Designing an antibody Fv against a YCII-related domain

The target is a YCII-related domain-containing protein, and the sequence used here may be just one domain of it.

Target sequence: MYYALFYDYVPGILERRGPFRPGHLDLVRAHHERGELLMAGAWGEPVDGALFIFKADGPETIEAFVESDPYVKNGLVVAHRIRQWNVVTGGGEQ

The binder is an antibody Fv, made of heavy-chain and light-chain variable domains.

Starting design: VH: QVQLQESGPGLVKPSETLSLTCSISGVSMSGYYWSWIRQSPGKGLEWIGYIFSSGTAYYNPSLKSRLTISVDTSKNQFSLKITSVTAADTAVYYCASFTDSTYDAFQYWGQGTPVTVSS VL: EIVLTQSPATLSVSPGGRASLSCRASQSVMNLLSWYQQKPGQAPRLVIYGASNRATDISPRFSGSRSGTDFNLTISRMQSGDFAVYFCQQSFSDSITFGQGTKLEIK

Backbone model:
């Protein structure tokens, strides 16, 4: 199943994320290498949010990602949403 | 539109302090990583560090003990100091910048200023 | 520290030919890899960012690709202005690093 994780960031995220960026990117890399996280990126000018696309058996994988994320732990994410995403086209195989 | 220009002495004596300034035009400093990069025949391109408009700086660990990067937003400038220089610090010094929107790629570069460390 | 290893050190290509330059990262950098062109006496110029996105005003003859930790820059239909030194750069880690360069020269 596919899941979308949305982050809303605090104002000034580019400057404030500095100490936590290494841990965040390592978490992203780890989930990507396990085949769980398919896509991750930020949006906005200036950056104010992010989208993470997961393929997982349930939302528990995404919830664990959120709990482990240094950005979340250190108050850089104002809100997050986890939504099951019913893919009609794209998304690789099948 | 965005322009970066390095300035400072081209010759510095060993054990002294190398000091450079980068002047910025065409953009506000907020939202950018304001960076110093140097290039030498022996080490190629080497990232020195970057600073935000807030004054928060990050440095290459191999050089960190000798580096200071500072910002003056009222002048739209940032600067580099390297203390206790040796011949190994002889290089062309570039100021450069990036944002997250270019995947942290250096979109803007100054023309470079050569610095020689020699007695 | 993430090491970027470029190969070959020098590549000779005839005008109108195709060049393929390699950059290997010592660990995953995801898509946080860029390519720069540098001509003698000039600053580096951004060519590719995000592994595969062309920078502003870069010809479609330039393309970037990624397979795991292996990255390639391909230049088709080589023109005189394309002969330069090319560097890759990663920004995944807090310690930004560059490859040592590939010199692309006329065969």

The site on the target is mostly helical, taking in L14, E15, R17, G18, R21, P22, L25, D26, V28 and R29, with A42 on a strand and E45, P46 and V47 in a loop. Residues are numbered sequentially along each chain, not by an antibody numbering scheme. All structures and binding effects described here are predictions, not measurements. Each step mutates the baseline, the best design up to that point, and is compared with it.

Step 1. Light-chain Q27→Y + S91→D + F92→V + D94→M gives a much poorer predicted binder. In the baseline, Q27 of CDR-L1 has no stable contact, but the other three, all in CDR-L3, do. S91 and F92 make backbone hydrogen bonds to target R21, F92 also lies against target L25 and R29, and D94 rests on target P22. Valine offers less surface than a phenyl ring, and changing so much of one loop may shift its backbone. The mutant cannot be placed reliably on the target, and no single mutation can be blamed.

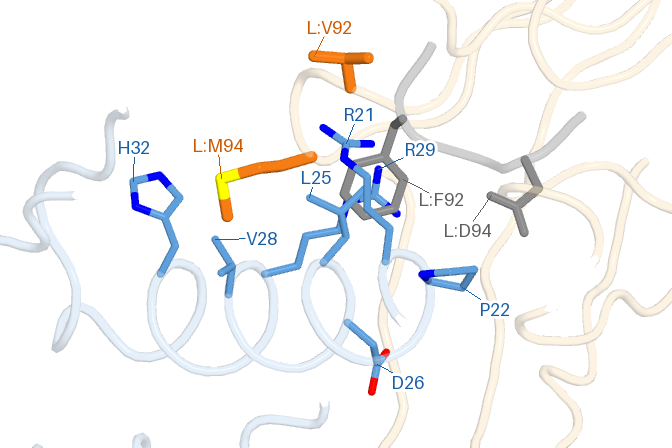
Light-chain F92→V and D94→M near target R21, P22, L25 and R29, with old side chains gray, new ones orange and target residues blue. The close-ups each come from a single predicted structure, whose polar contacts are dashed; the discussion ignores those that don't recur across predictions.

Step 2. With light-chain M30→Y, the Fv is a far poorer predicted binder. M30, in CDR-L1, fits against target L25, V28 and R29, whereas the tyrosine version has no dependable bound structure. Methionine is slender and can bend to follow a helix surface, so a reasonable inference is that a broad, rigid ring does not fit here.

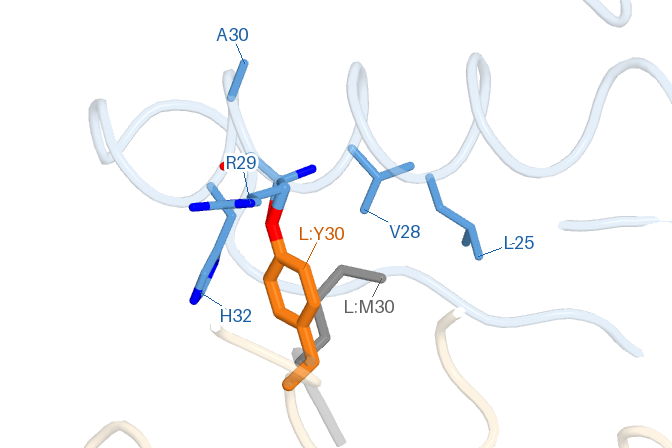
Light-chain M30→Y beside target L25, V28 and R29.

Step 3. Heavy-chain S53→F + Y58→E + D100→L + light-chain F92→M makes a much poorer predicted binder. In CDR-H2, S53 only grazes target E15, and Y58 covers target G18. D100, in CDR-H3, touches target L14 and forms a salt bridge with target R17. The mutations remove that charge pair and two contacting rings, including light-chain F92, while adding bulk beside target E15. Any of these could matter, and the modelled complex is too uncertain to say which.

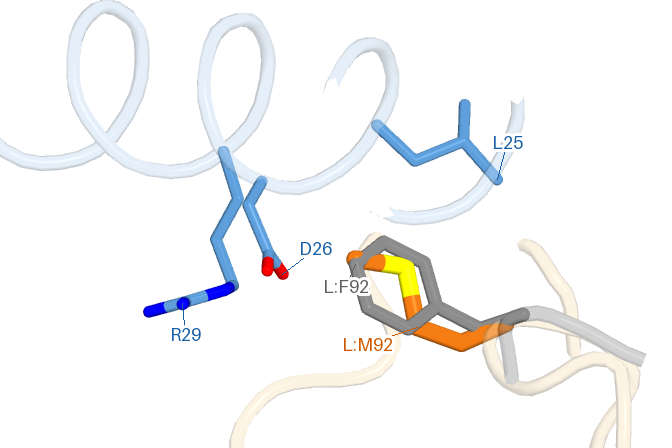
Light-chain F92→M beside target L25, D26 and R29.

Step 4. Heavy-chain S54→R yields a poorer predicted binder. The serine hydroxyl in CDR-H2 hydrogen-bonds to target E15. Arginine might seem a natural partner for glutamate, yet no trustworthy binding arrangement emerges. The spacing probably suits a short donor, and a complementary charge is of little use if the side chain overshoots its partner.

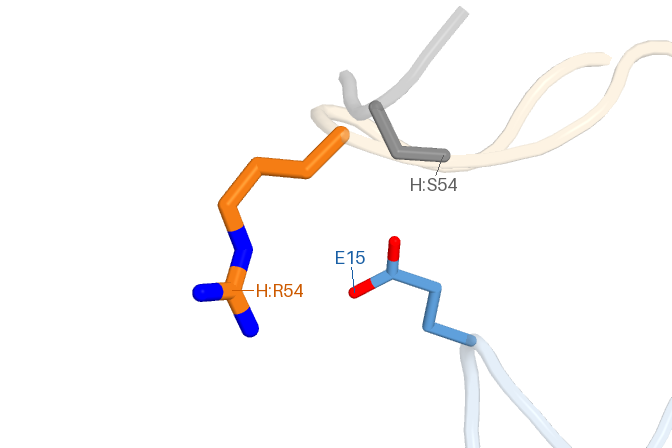
Heavy-chain S54→R beside target E15.

Step 5. Heavy-chain D104→E produces a better predicted binder. The aspartate in CDR-H3 forms a salt bridge with target R21, and the glutamate keeps it while also pairing with target R17. These arginines lie about one helical turn apart. The extra methylene appears to give the same negative charge enough reach to serve both. E104 enters the baseline.

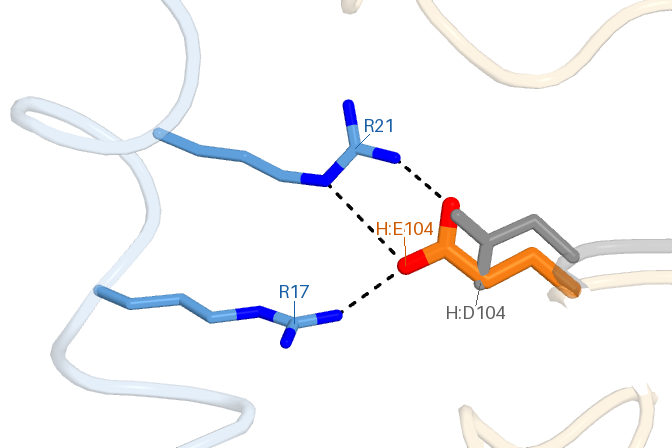
Heavy-chain D104→E with target R17 and R21.

Step 6. Heavy-chain F52→H + S54→R + D100→Y + light-chain S28→E is a far poorer predicted binder. In the baseline, heavy-chain F52 leans on target L14 and E15, heavy-chain D100 pairs with target R17 while touching L14 and V47, and light-chain S28 sits against target R29. Histidine makes position 52 more polar, tyrosine removes the charge at 100, and S54→R is already unfavorable alone. The mutant's placement is unreliable, so we cannot tell whether light-chain E28 would pair with target R29.

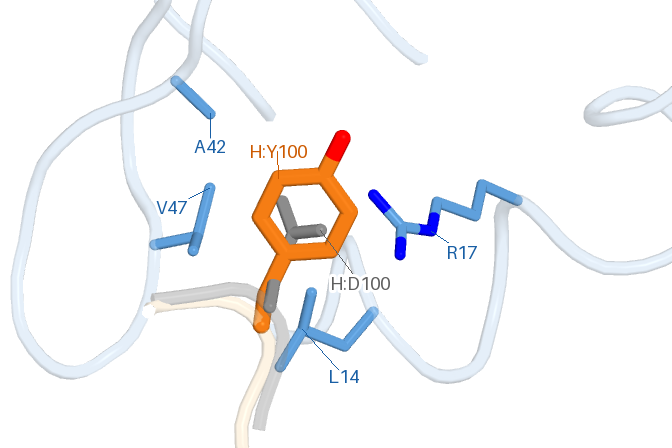
Heavy-chain D100→Y, laid onto the earlier design's pose, near target L14, R17, A42 and V47.

Step 7. A better predicted binder results from heavy-chain F52→L + Y58→F + light-chain Q27→E + S28→G. On the heavy-chain side, contacts are preserved: L52 still meets target L14 and E15, and F58 covers target G18 without the hydroxyl. The new interactions are on the light-chain side, where E27 forms a salt bridge with target R29 and G28 makes a backbone hydrogen bond to the same arginine. Glycine's flexibility may help the loop present its backbone. These bonds are a plausible source of the gain, but no mutation is tested alone. All four are carried forward.

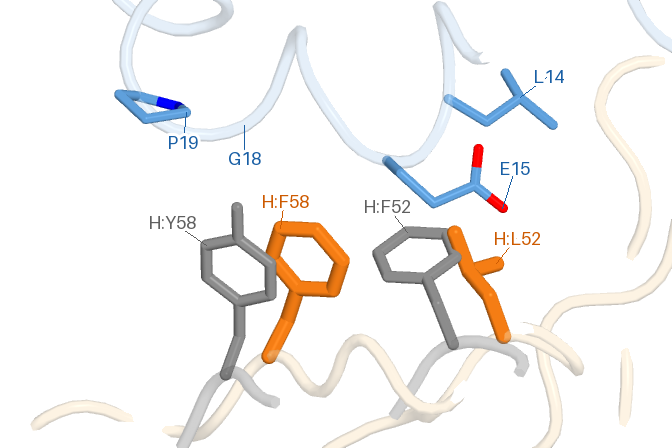
Heavy-chain F52→L and Y58→F near target L14, E15, G18 and P19.

Step 8. Heavy-chain L52→D + S101→R + light-chain G28→M + F92→Y leaves a much poorer predicted binder. Aspartate puts a negative charge where leucine meets hydrophobic L14 and acidic E15 of the target. Heavy-chain S101 just brushes target E45, and arginine there adds positive charge to a loop facing target R17. Light-chain M28 may restrict the backbone that bonds to target R29, and Y92 adds a hydroxyl near target L25. With no credible complex to inspect, these remain possibilities.

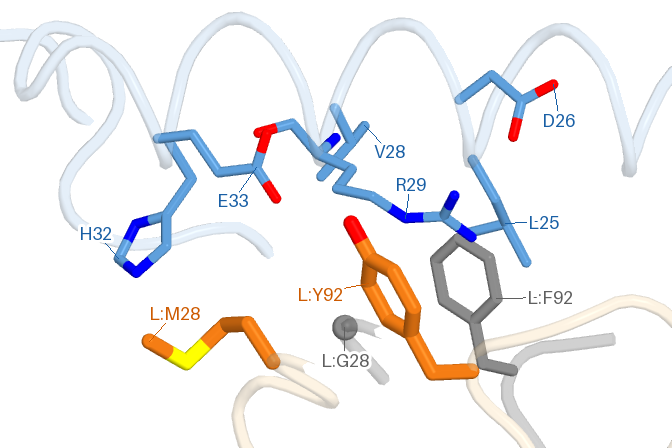
Light-chain F92→Y and G28→M near target L25, D26, V28 and R29.

Step 9. Heavy-chain Y32→R makes the Fv a far better predicted binder. Neither residue at this CDR-H1 position holds a lasting contact with the target, so the changes lie elsewhere. Heavy-chain Y33 gains a hydrogen bond to the backbone of target L14. Heavy-chain S101 now rests against target L14 and makes a backbone hydrogen bond to target R17, while heavy-chain D100 gives up its salt bridge with R17 and its contact with V47. The mutation may act by reshaping the neighboring loops, though the contacts do not explain the size of the gain. R32 joins the baseline.

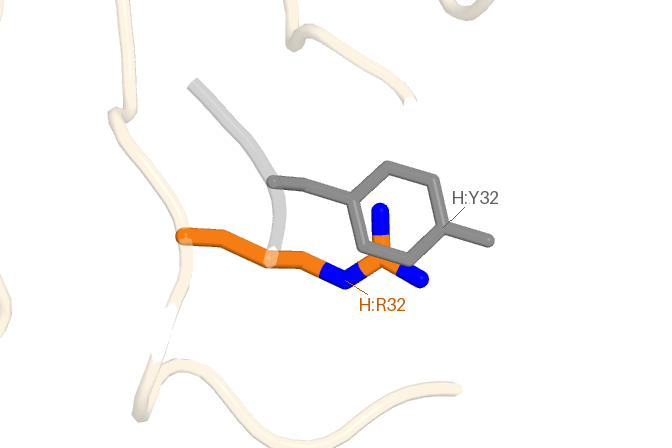
Heavy-chain Y32→R, with no target residue close enough to be drawn.

Step 10. Heavy-chain S101→L gives a poorer predicted binder. Like serine, leucine touches target L14 and keeps the backbone hydrogen bond to target R17, so the contacts do not account for the decline. A small side chain may simply sit more comfortably in this part of CDR-H3.

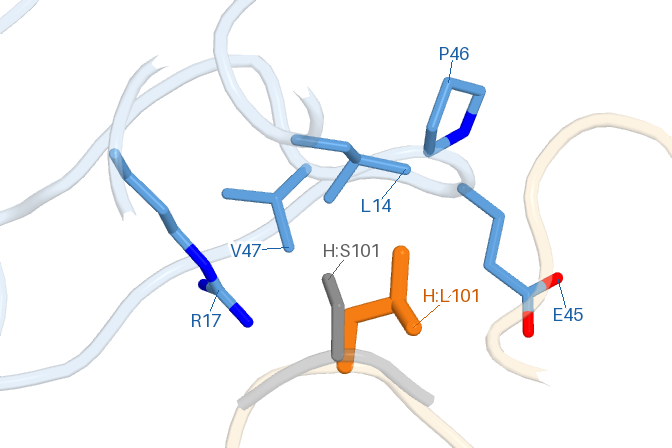
Heavy-chain S101→L near target L14, R17, E45, P46 and V47.

Step 11. After light-chain D94→F, the design is a much poorer predicted binder. Aspartate rests on target P22, but phenylalanine finds no lasting partner, although aromatic rings often stack well on proline. Light-chain F92 also loses its backbone hydrogen bond to target R21, and heavy-chain T56 loses a hydrogen bond to target E15. Losses in both chains suggest that the larger, nonpolar residue alters how the whole Fv sits.

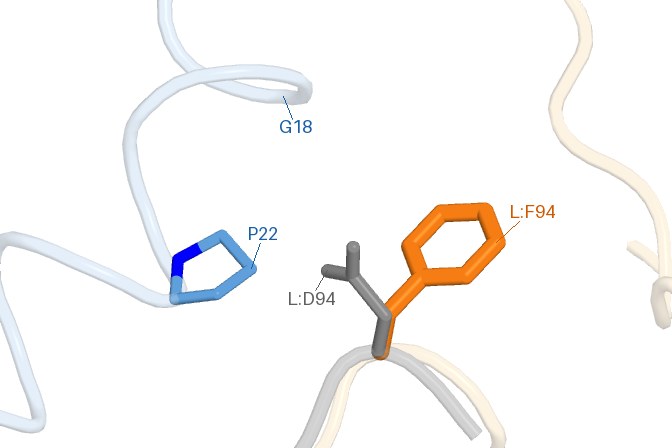
Light-chain D94→F near target G18 and P22.

Step 12. Heavy-chain L52→Y + S54→R + light-chain E27→Q + F92→K is a far poorer predicted binder. Glutamine removes the charge that pairs with target R29, and lysine puts a positive charge in place of the ring lying against target L25 and R29. Near target E15, both heavy-chain positions grow, again through the unfavorable R54 in one case. The binding geometry is left unresolved, and the effects cannot be separated.

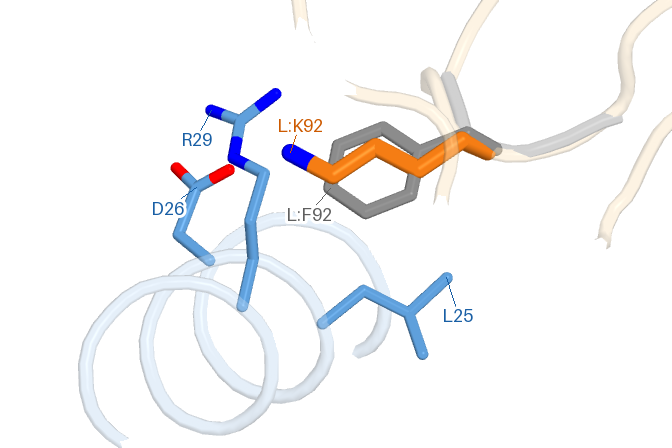
Light-chain F92→K, laid onto the earlier design's pose, near target L25, D26 and R29.

Step 13. Heavy-chain G31→L + Y33→D + T99→Y + light-chain F92→W also gives a much poorer predicted binder. Light-chain W92 keeps the contacts of phenylalanine, and heavy-chain L31 settles on target P46, which glycine only skims. However, heavy-chain D33 loses tyrosine's hold on target L14, and Y99 does not keep threonine's faint contact with target E45. Heavy-chain T56, F58 and S101 lose interactions with target E15, G18 and R17, respectively. Light-chain M30 gains a contact with target H32, and light-chain D94 a salt bridge with target R21, but these apparently cannot offset the heavy-chain losses.

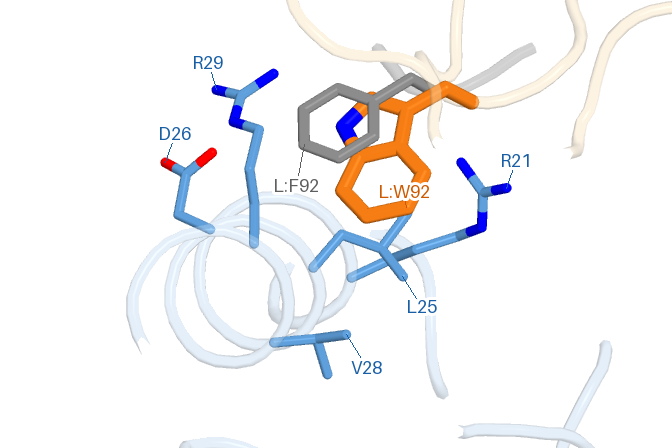
Light-chain F92→W near target R21, L25, D26, V28 and R29.

Step 14. A poorer predicted binder comes from heavy-chain Y33→W. Tryptophan still lies against target L14 but lacks tyrosine's hydrogen bond to its backbone. Heavy-chain T56 loses its bond to target E15, and heavy-chain S101 slips off target L14. This CDR-H1 position seems to need a well-placed hydroxyl as well as a ring.

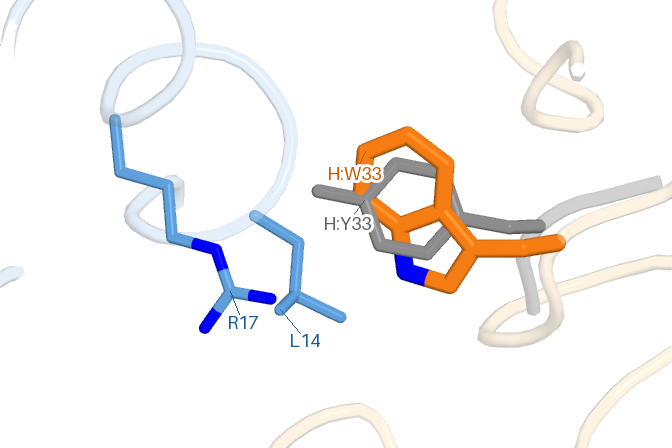
Heavy-chain Y33→W beside target L14 and R17.

Step 15. Light-chain L32→V results in a far poorer predicted binder. Leucine in CDR-L1 only lightly touches target R21 and L25, and the shorter valine holds neither. Light-chain M30 trades target V28 for H32. Heavy-chain S54 and T56 press against target E15, but T56 loses its hydrogen bond there, and heavy-chain S101 leaves target L14. Despite its slight contact, leucine may support the loops and set the angle of approach.

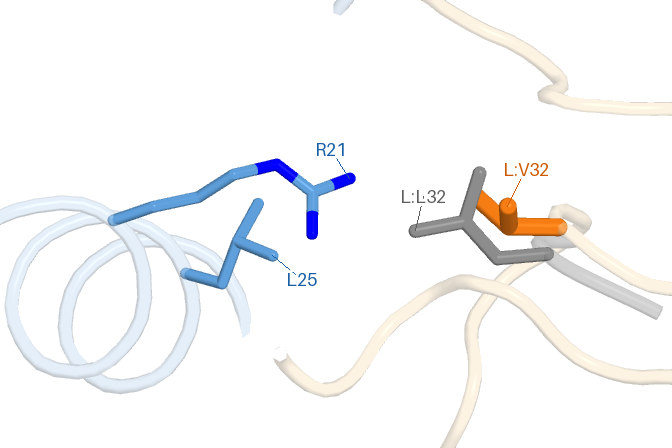
Light-chain L32→V near target R21 and L25.

The best design overall is the one from step 9, carrying heavy-chain Y32→R + F52→L + Y58→F + D104→E + light-chain Q27→E + S28→G. It is a far better predicted binder than the start, and its interface is modelled with confidence.

Final design: VH: QVQLQESGPGLVKPSETLSLTCSISGVSMSGRYWSWIRQSPGKGLEWIGYILSSGTAFYNPSLKSRLTISVDTSKNQFSLKITSVTAADTAVYYCASFTDSTYEAFQYWGQGTPVTVSS VL: EIVLTQSPATLSVSPGGRASLSCRASEGVMNLLSWYQQKPGQAPRLVIYGASNRATDISPRFSGSRSGTDFNLTISRMQSGDFAVYFCQQSFSDSITFGQGTKLEIK

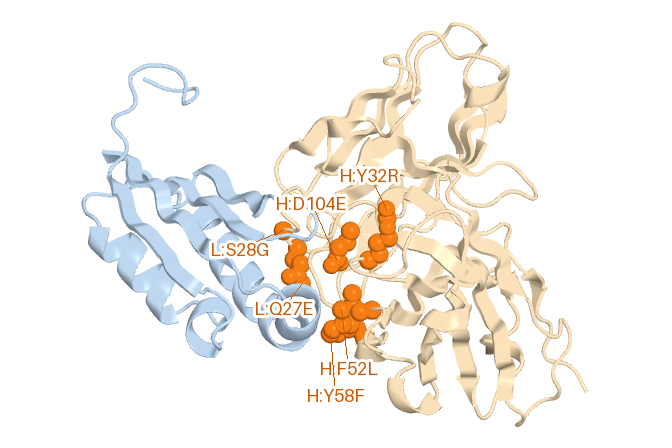
The whole final complex, with the target pale blue, the binder pale orange and side chains that differ from the start as orange spheres.

For this target, the predictions favor meeting its arginines with acidic side chains and backbone hydrogen bonds. Heavy-chain E104 spans target R17 and R21, and light-chain E27 pairs with target R29. Backbone bonds come from heavy-chain S101 and light-chain G28, S91 and F92.

Around target L14, E15 and G18, they favor heavy-chain tyrosine at 33, a hydrophobic residue at 52, short hydroxyl side chains at 54 and 56, and a ring at 58. Around target P22, L25, V28 and R29, they favor light-chain D94, an aromatic residue at 92 and flexible M30, though the evidence for heavy-chain 52 and 58 and light-chain 27, 28 and 92 comes only from combined mutations. Heavy-chain R32 and light-chain L32 are worth keeping despite little or no direct contact.

The predictions argue against larger side chains at heavy-chain 33, 54 and 101, aromatic rings at light-chain 30 and 94, and shortening light-chain L32 to valine.